Side-chain changes in a minibinder against the IS66 accessory protein TnpB

The target was the IS66 family insertion sequence element accessory protein TnpB from Lentisphaera.

Target sequence: MLEYFKDRKLKLHPEPVNLRKGFNGLTALSNLENLFAGDVYLFINRRRNLLKGLYWDEGGFCIFNKQLERGTFSDMSEAKTELSFREFLLMIHCCKGAYFKIK

Starting minibinder: HPPYNSEEGKKERIRIMLSLQRKYKKVYDGLSKKKKRKARALKRYWVEKIKGAKTIAEYRAYADELLKQVKALA

This is the structural model for those sequences.
Amino acid sequence: MLEYFKDRKLKLHPEPVNLRKGFNGLTALSNLENLFAGDVYLFINRRRNLLKGLYWDEGGFCIFNKQLERGTFSDMSEAKTELSFREFLLMIHCCKGAYFKIK
Amino acid sequence: HPPYNSEEGKKERIRIMLSLQRKYKKVYDGLSKKKKRKARALKRYWVEKIKGAKTIAEYRAYADELLKQVKALA
Repeated sequence: MLEYFKDRKLKLHPEPVNLRKGFNGLTALSNLENLFAGDVYLFINRRRNLLKGLYWDEGGFCIFNKQLERGTFSDMSEAKTELSFREFLLMIHCCKGAYFKIK
Repeated sequence: HPPYNSEEGKKERIRIMLSLQRKYKKVYDGLSKKKKRKARALKRYWVEKIKGAKTIAEYRAYADELLKQVKALA
């Protein structure tokens, strides 16, 4: 899964974000120093059905994207701006009102 | 140097950090696994110093010092 995030600080932007923003827009909402240090910045839209994660891998900046077909990402971190890896996995995998499709 | 908290200062800090990322990557990619771990520790340390800078000159000096120390690992 997203094992690459396991040992990184995961920072959730506290407010909904218009995720039509590209790399430059998301970096403007991030701290470049923290991104360079290896932190992951997480952004969720107002509808809570689209999540983007901005991070540095060994080769450069990357954007992780997940869009739910149904339901919303869980609100596991009231007033939190930093998530544990376990909290992150719960947020993206234990979604409210979702119907899982058979692969 | 522009004032640290001005719009111009913010843009200059962004330019310095993006330049640092590119130069750091060039050295980092050539390091052994053990030296890569050391480079990451140096990066974490100097990023905290950079975040504490009060002038553009300090910001740049800390970025340059990180590069110097990472290059010394090569």

All structures and binding outcomes below came from prediction, and none was measured.

The first variant was p.Lys43Arg/p.Lys51Ile, and it was predicted to bind about as tightly as the starting design, which remained the reference. In binder helix 2, Lys43 had hydrogen-bonded to the backbone of target Phe36, and Lys51 to target Asn34. Arginine kept the positive charge, whereas isoleucine offered no side-chain hydrogen bond. The variant could not be placed reliably, so its contacts did not explain the tie.

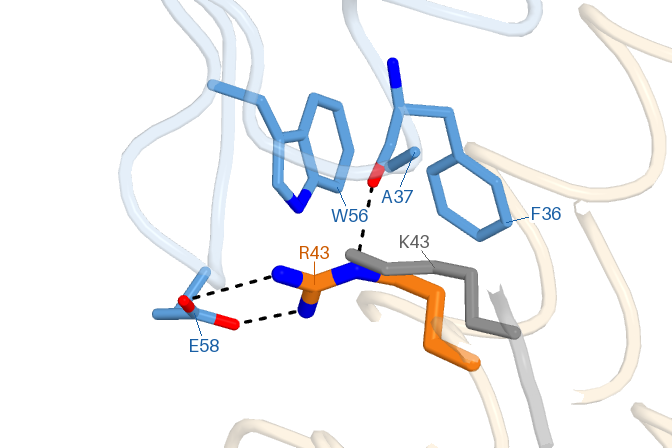
The p.Lys43Arg site, with the old side chain gray, the new one orange, and target Phe36, Ala37, Trp56 and Glu58 blue. In every panel, a dashed line is a polar contact in that particular model; the text counts only contacts that most of the models share.

The change p.Tyr24Arg yielded a binder expected to grip about as firmly as the reference, and it was not kept. Tyr24, in binder helix 1, had rested against target Phe36. Arg24 instead formed a salt bridge with target Glu58, as did binder Lys43. The new charge pairs may have offset the lost aromatic packing.

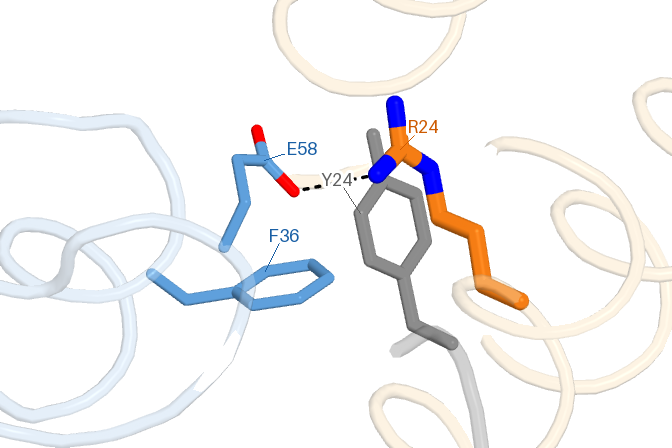
The p.Tyr24Arg site with target Phe36 and Glu58.

Predicted affinity fell with p.Pro3Asp/p.Met17Phe. Binder Pro3 lay in a loop without steady target contact, while Met17, in helix 1, had packed against target Leu32, Glu33 and Phe36. A rigid ring may have fitted there less well than flexible methionine, but the new pose was uncertain and neither change was tested alone.

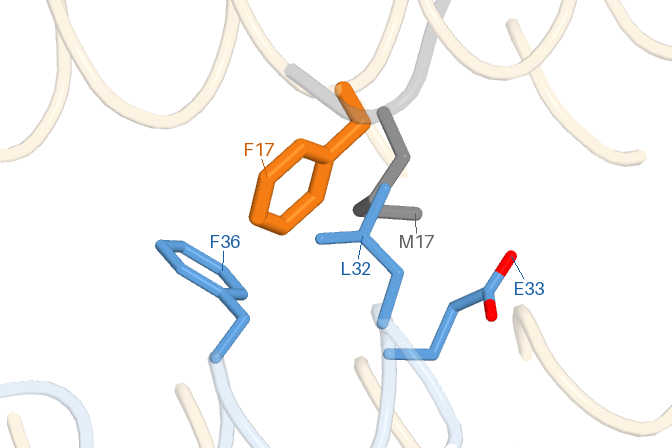
The p.Met17Phe site with target Leu32, Glu33 and Phe36.

Next came p.Ile14Thr/p.Tyr24Ile, modelled as a looser binder than the reference. In binder helix 1, Ile14 had contacted target Leu32, and Tyr24 target Phe36. Both replacements were smaller and could have reduced this packing, although no dependable pose emerged to show which mattered.

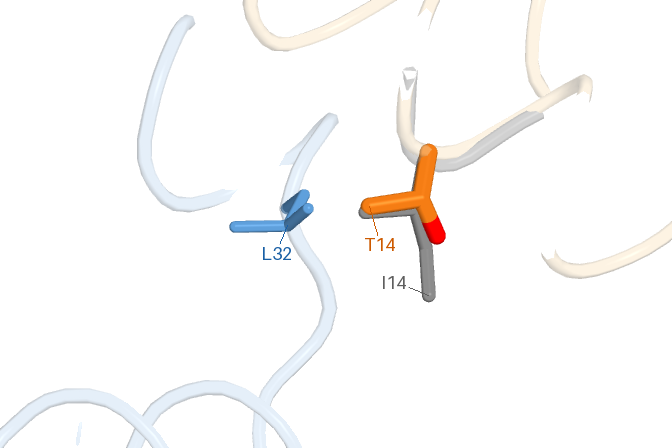
The p.Ile14Thr site with target Leu32, the variant overlaid on the reference pose.

The change p.Tyr59Phe gave a binder predicted to hold the target less firmly. Tyr59, in binder helix 3, had lain against target Glu33 and hydrogen-bonded to it. Because phenylalanine lacks only the hydroxyl, loss of that bond was the likely cause, though the variant's placement was unresolved.

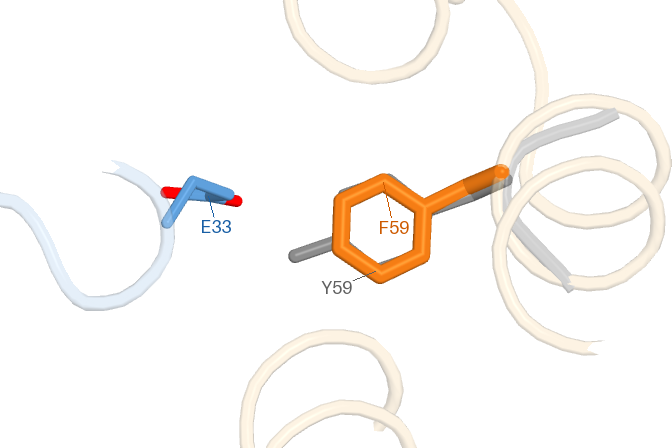
The p.Tyr59Phe site with target Glu33, the variant overlaid on the reference pose.

For p.Gln21Leu/p.Val47Gly, computed affinity went down. Gln21, in binder helix 1, had met target Phe36, Trp56 and Phe61, and Val47, in helix 2, had met target Glu33, Phe36 and Ala37. Glycine removes a packing side chain and tends to destabilize helices, a plausible cost here. With paired changes and no reliable pose, the effect of the leucine remained unknown.

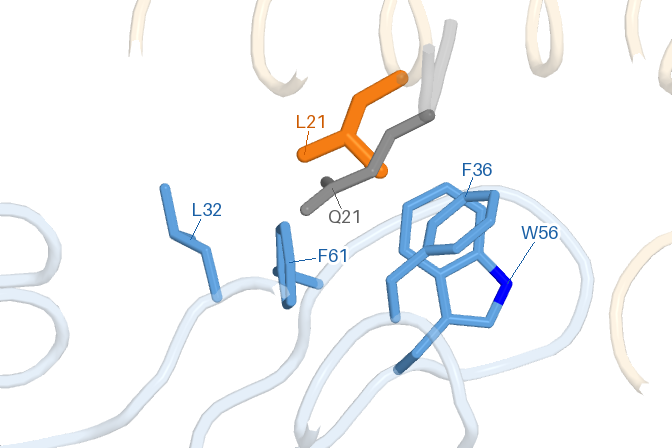
The p.Gln21Leu site with target Leu32, Phe36, Trp56 and Phe61.

When p.Tyr24Phe/p.Lys43Tyr was evaluated, the prediction was for looser binding. Binder position 24 kept the ring that had touched target Phe36 but lost its hydroxyl. Position 43 lost the flexible, charged side chain that had bonded to the backbone of that same target residue. Either loss could have contributed, and the new contacts were uncertain.

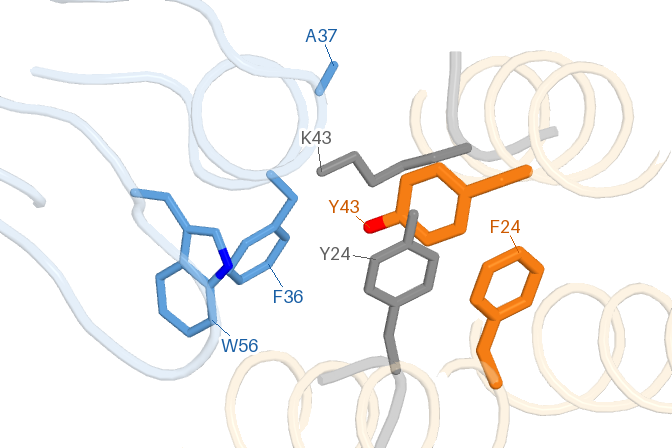
The p.Tyr24Phe/p.Lys43Tyr sites with target Phe36, Ala37 and Trp56.

The combination p.Leu18Asn/p.Asp29Trp/p.Tyr59Gln produced a weaker modelled grip. In binder helix 1, Leu18 had made no steady target contact and Asp29 had only grazed target Glu58. Glutamine at 59 may have been too short to reproduce the tyrosine's bond to target Glu33, in keeping with the phenylalanine result. The accompanying changes and an unsettled pose left this tentative.

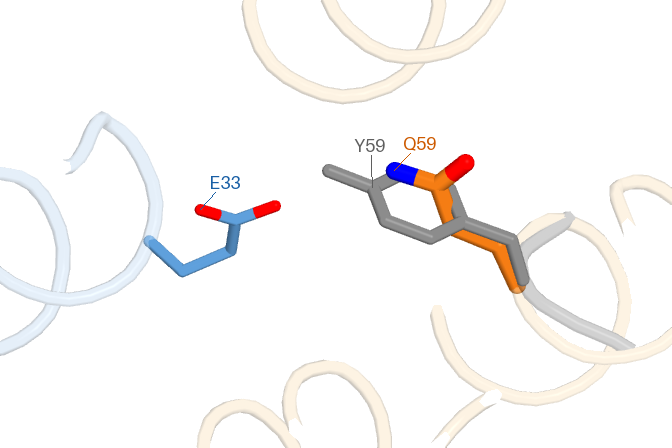
The p.Tyr59Gln site with target Glu33, the variant overlaid on the reference pose.

Predicted affinity rose with p.Lys25Gly, and this variant became the reference. Lys25, in binder helix 1, had pressed against target Gly59, whereas Gly25 only brushed target Trp56, Glu58 and Gly59. Binder Gln21 gained a hydrogen bond to the backbone of target Leu32, and binder Tyr24 gained packing and a hydrogen bond with target Glu58, while binder Val47 lost contact with target Glu33. Removing the long side chain apparently let the helix settle better against the target loop.

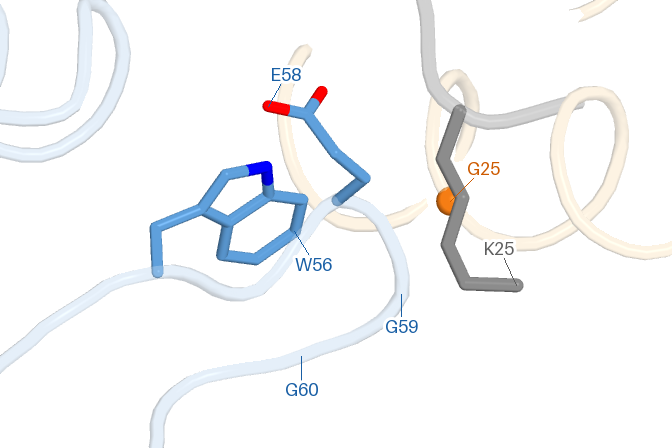
The p.Lys25Gly site with target Trp56, Glu58, Gly59 and Gly60.

The variant p.Asp29Glu/p.Arg40His was computed to bind more loosely than this new reference. Binder position 29 stayed in marginal contact with target Gly59, and His40, in binder helix 2, lay against target Glu58 as Arg40 had. Binder Tyr24, however, lost both its packing and its hydrogen bond with that glutamate. A mostly neutral histidine, or a longer acid nearby, may have suited the acidic target loop less well.

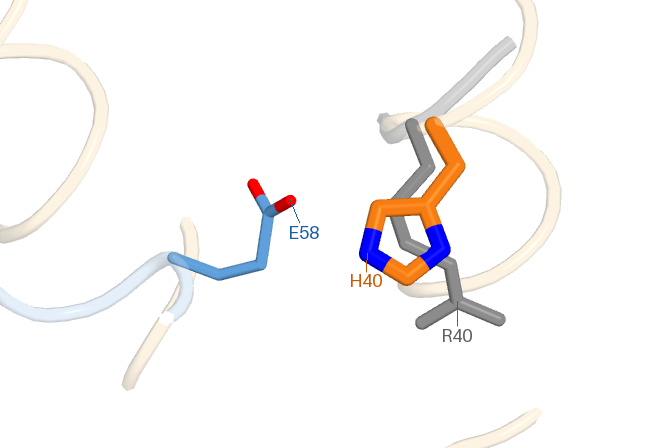
The p.Arg40His site with target Glu58.

The change p.Val47Leu yielded a binder predicted to grip far less firmly. In the reference, binder Val47 sat against target Phe36, and no trustworthy pose was obtained with leucine. Since leucine is also hydrophobic but is longer and branches differently, the result suggested a closely fitted site where shape mattered.

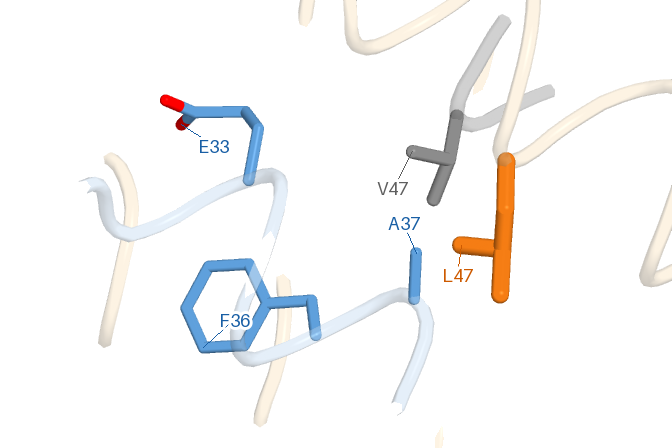
The p.Val47Leu site with target Glu33, Phe36 and Ala37.

With p.Leu20Tyr/p.Lys43Val, expected affinity dropped sharply. Leu20, in binder helix 1, had contacted target Phe36, while binder Lys43 had bonded to that residue's backbone and formed a salt bridge with target Glu58. A valine side chain could supply neither polar interaction, and tyrosine may have crowded the target ring. The complex was too uncertain to distinguish these explanations.

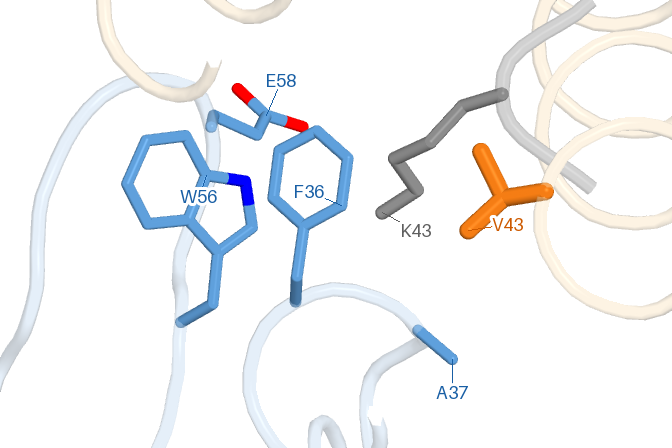
The p.Lys43Val site with target Phe36, Ala37, Trp56 and Glu58.

Evaluation of p.Gln21Phe/p.Asp29Asn predicted a tighter binder, and both changes were carried into the reference. Binder Phe21 gave up the hydrogen bond to target Leu32 but packed against target Leu32 and Leu35 as well as Phe36, Trp56 and Phe61. Binder Asn29 hydrogen-bonded to the backbone of target Gly59, and binder Lys43 gained contact with target Ala37. Fuller coverage of the hydrophobic patch and a neutral hydrogen-bonding group at the loop could both have helped.

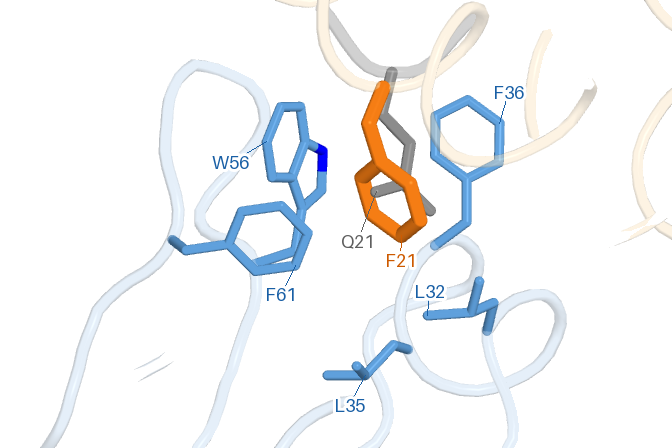
The p.Gln21Phe site with target Leu32, Leu35, Phe36, Trp56 and Phe61.

The combination p.Phe21Ile/p.Tyr28Asn/p.Lys43Phe gave a much weaker computed grip than the updated reference. Binder Phe21 had covered the hydrophobic patch, Tyr28 in helix 1 had leaned on target Glu58, and binder Lys43 had paired with that glutamate's charge. Shorter side chains at 21 and 28 and an uncharged ring at 43 probably disrupted several contacts together, but no reliable pose confirmed this.

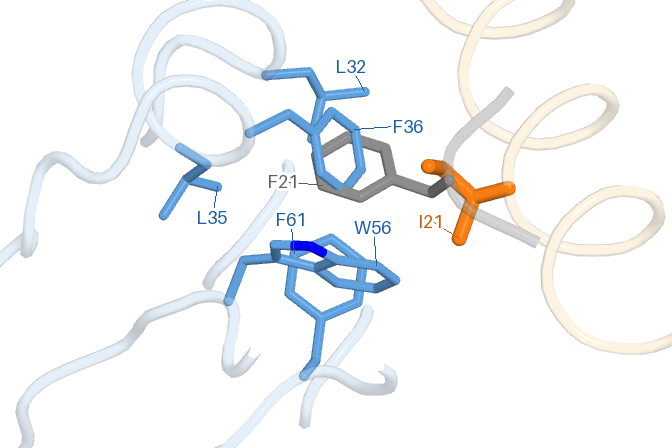
The p.Phe21Ile site with target Leu32, Leu35, Phe36, Trp56 and Phe61.

Modelled affinity was far lower for p.Met17Arg/p.Tyr24Lys. Binder Met17 and Tyr24 had both flanked target Phe36, with the tyrosine also bonded to target Glu58. The new contacts were undetermined, but placing two charges beside a nonpolar ring may have been costly. Arginine had been tolerated at 24 in the starting design, so positive charge there was not a sufficient explanation.

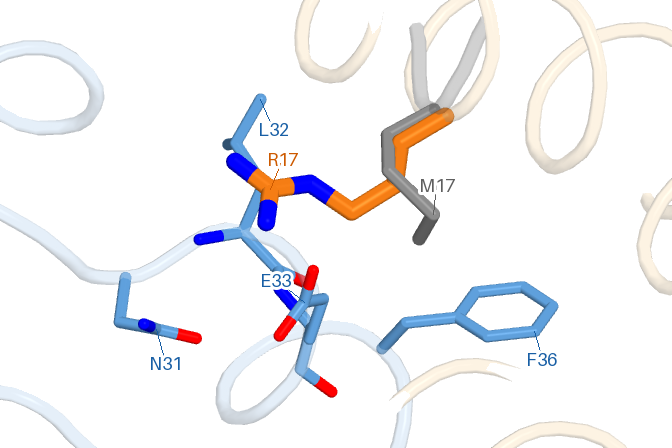
The p.Met17Arg site with target Asn31, Leu32, Glu33 and Phe36, the variant overlaid on the reference pose.

The variant p.Met17Arg/p.Tyr28Lys/p.Lys51Asn was predicted to be a far looser binder. It replaced the binder's methionine beside target Phe36, its tyrosine against target Glu58 and its lysine bonded to target Asn34, and it could not be positioned with confidence. The recurrence of Arg17 in a large loss suggested that this site preferred a nonpolar side chain, although that change was never isolated.

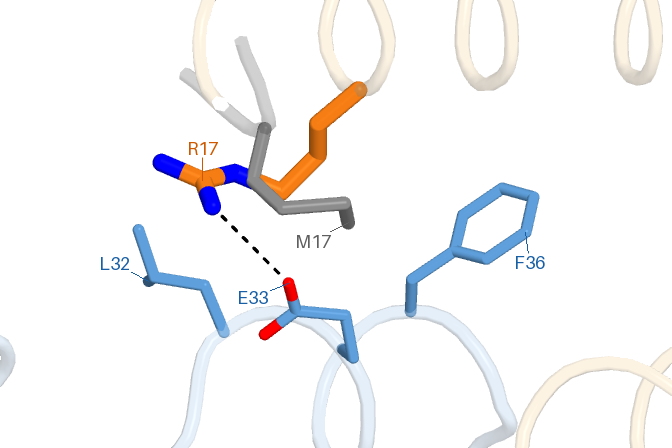
The p.Met17Arg site with target Leu32, Glu33 and Phe36.

The pair p.Lys11Arg/p.Arg13Lys yielded a binder expected to hold about as firmly as the reference, which was retained. Neither position in binder helix 1 made steady target contact before or after, and both stayed positive, which probably accounted for the tie.

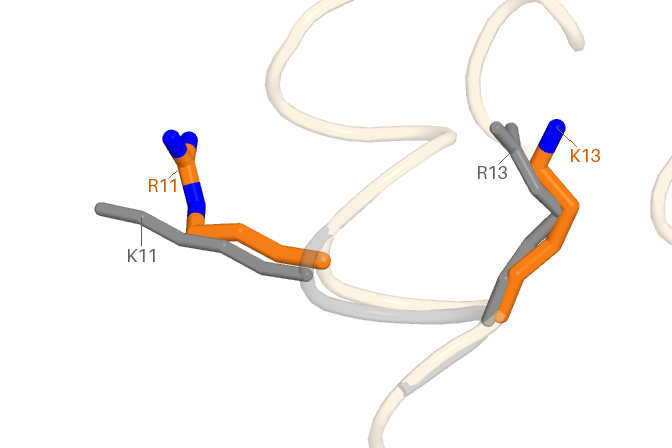
The p.Lys11Arg/p.Arg13Lys sites, with no target residue near enough to be drawn.

Predicted affinity went up with p.Ile14Pro/p.Phe21Met/p.Lys68Ala, and all three changes were kept. Binder Met21 reached the same hydrophobic target residues as phenylalanine had, Pro14 retained only a glancing contact with target Leu32, and position 68, in binder helix 3, still made no steady contact. Binder Leu18 shifted from target Leu32 to Phe61, and binder Lys43 lost contact with target Ala37. Proline and the flexible methionine may have reseated helix 1, but the contacts did not clearly explain the gain.

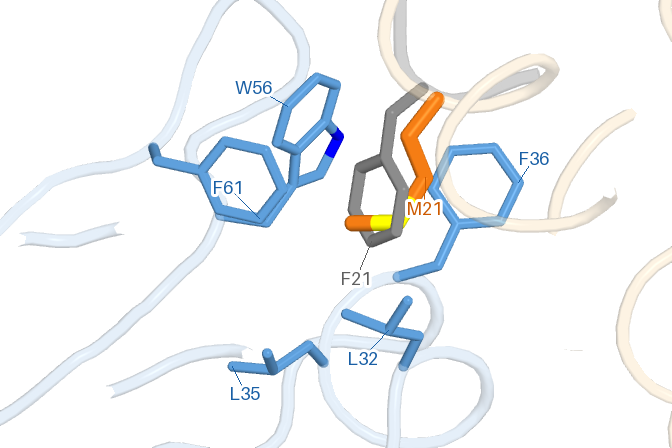
The p.Phe21Met site with target Leu32, Leu35, Phe36, Trp56 and Phe61.

This variant was the best overall. It differed from the start by p.Ile14Pro/p.Gln21Met/p.Lys25Gly/p.Asp29Asn/p.Lys68Ala, had a confidently modelled interface and was predicted to bind far better than the starting design.

Final sequence: HPPYNSEEGKKERPRIMLSLMRKYGKVYNGLSKKKKRKARALKRYWVEKIKGAKTIAEYRAYADELLAQVKALA

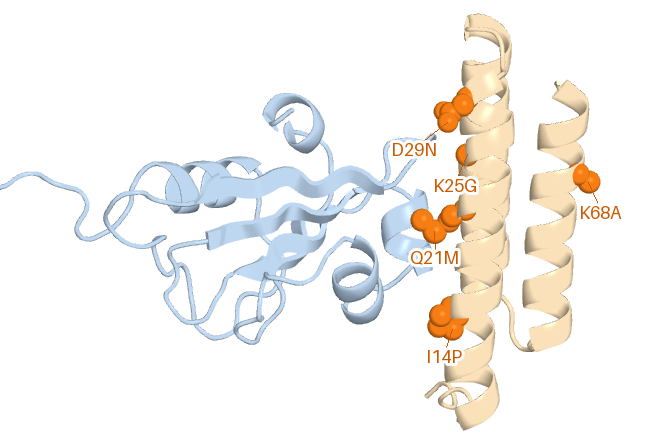
The whole final complex, with the target pale blue, the binder pale orange and side chains that differ from the start as orange spheres.

Overall, the predictions favored a binder that surrounded target Phe36 with nonpolar surface from Met17, Leu20, Met21, Tyr24, Val47 and Leu66. At binder position 21, methionine or phenylalanine extended this packing across target Leu32, Leu35, Trp56 and Phe61, though each arrived with other changes. Polar contacts bordered this core. On one side, binder Tyr59 hydrogen-bonded to target Glu33, and binder Lys51, whose importance was less clear, to target Asn34. On the other, binder Tyr24, Tyr28, Arg40 and Lys43 gathered around target Glu58, with a long, positive side chain apparently preferred at 43. Beside target Gly59, the favored binder residues were glycine at 25 and, less certainly, asparagine at 29.

Single changes argued most directly against removing the hydroxyl of binder Tyr59, enlarging Val47 to leucine or retaining lysine at 25. Combined changes suggested also avoiding arginine or phenylalanine at 17, tyrosine at 20, glycine at 47, uncharged residues at 43 and loss of the ring at 28.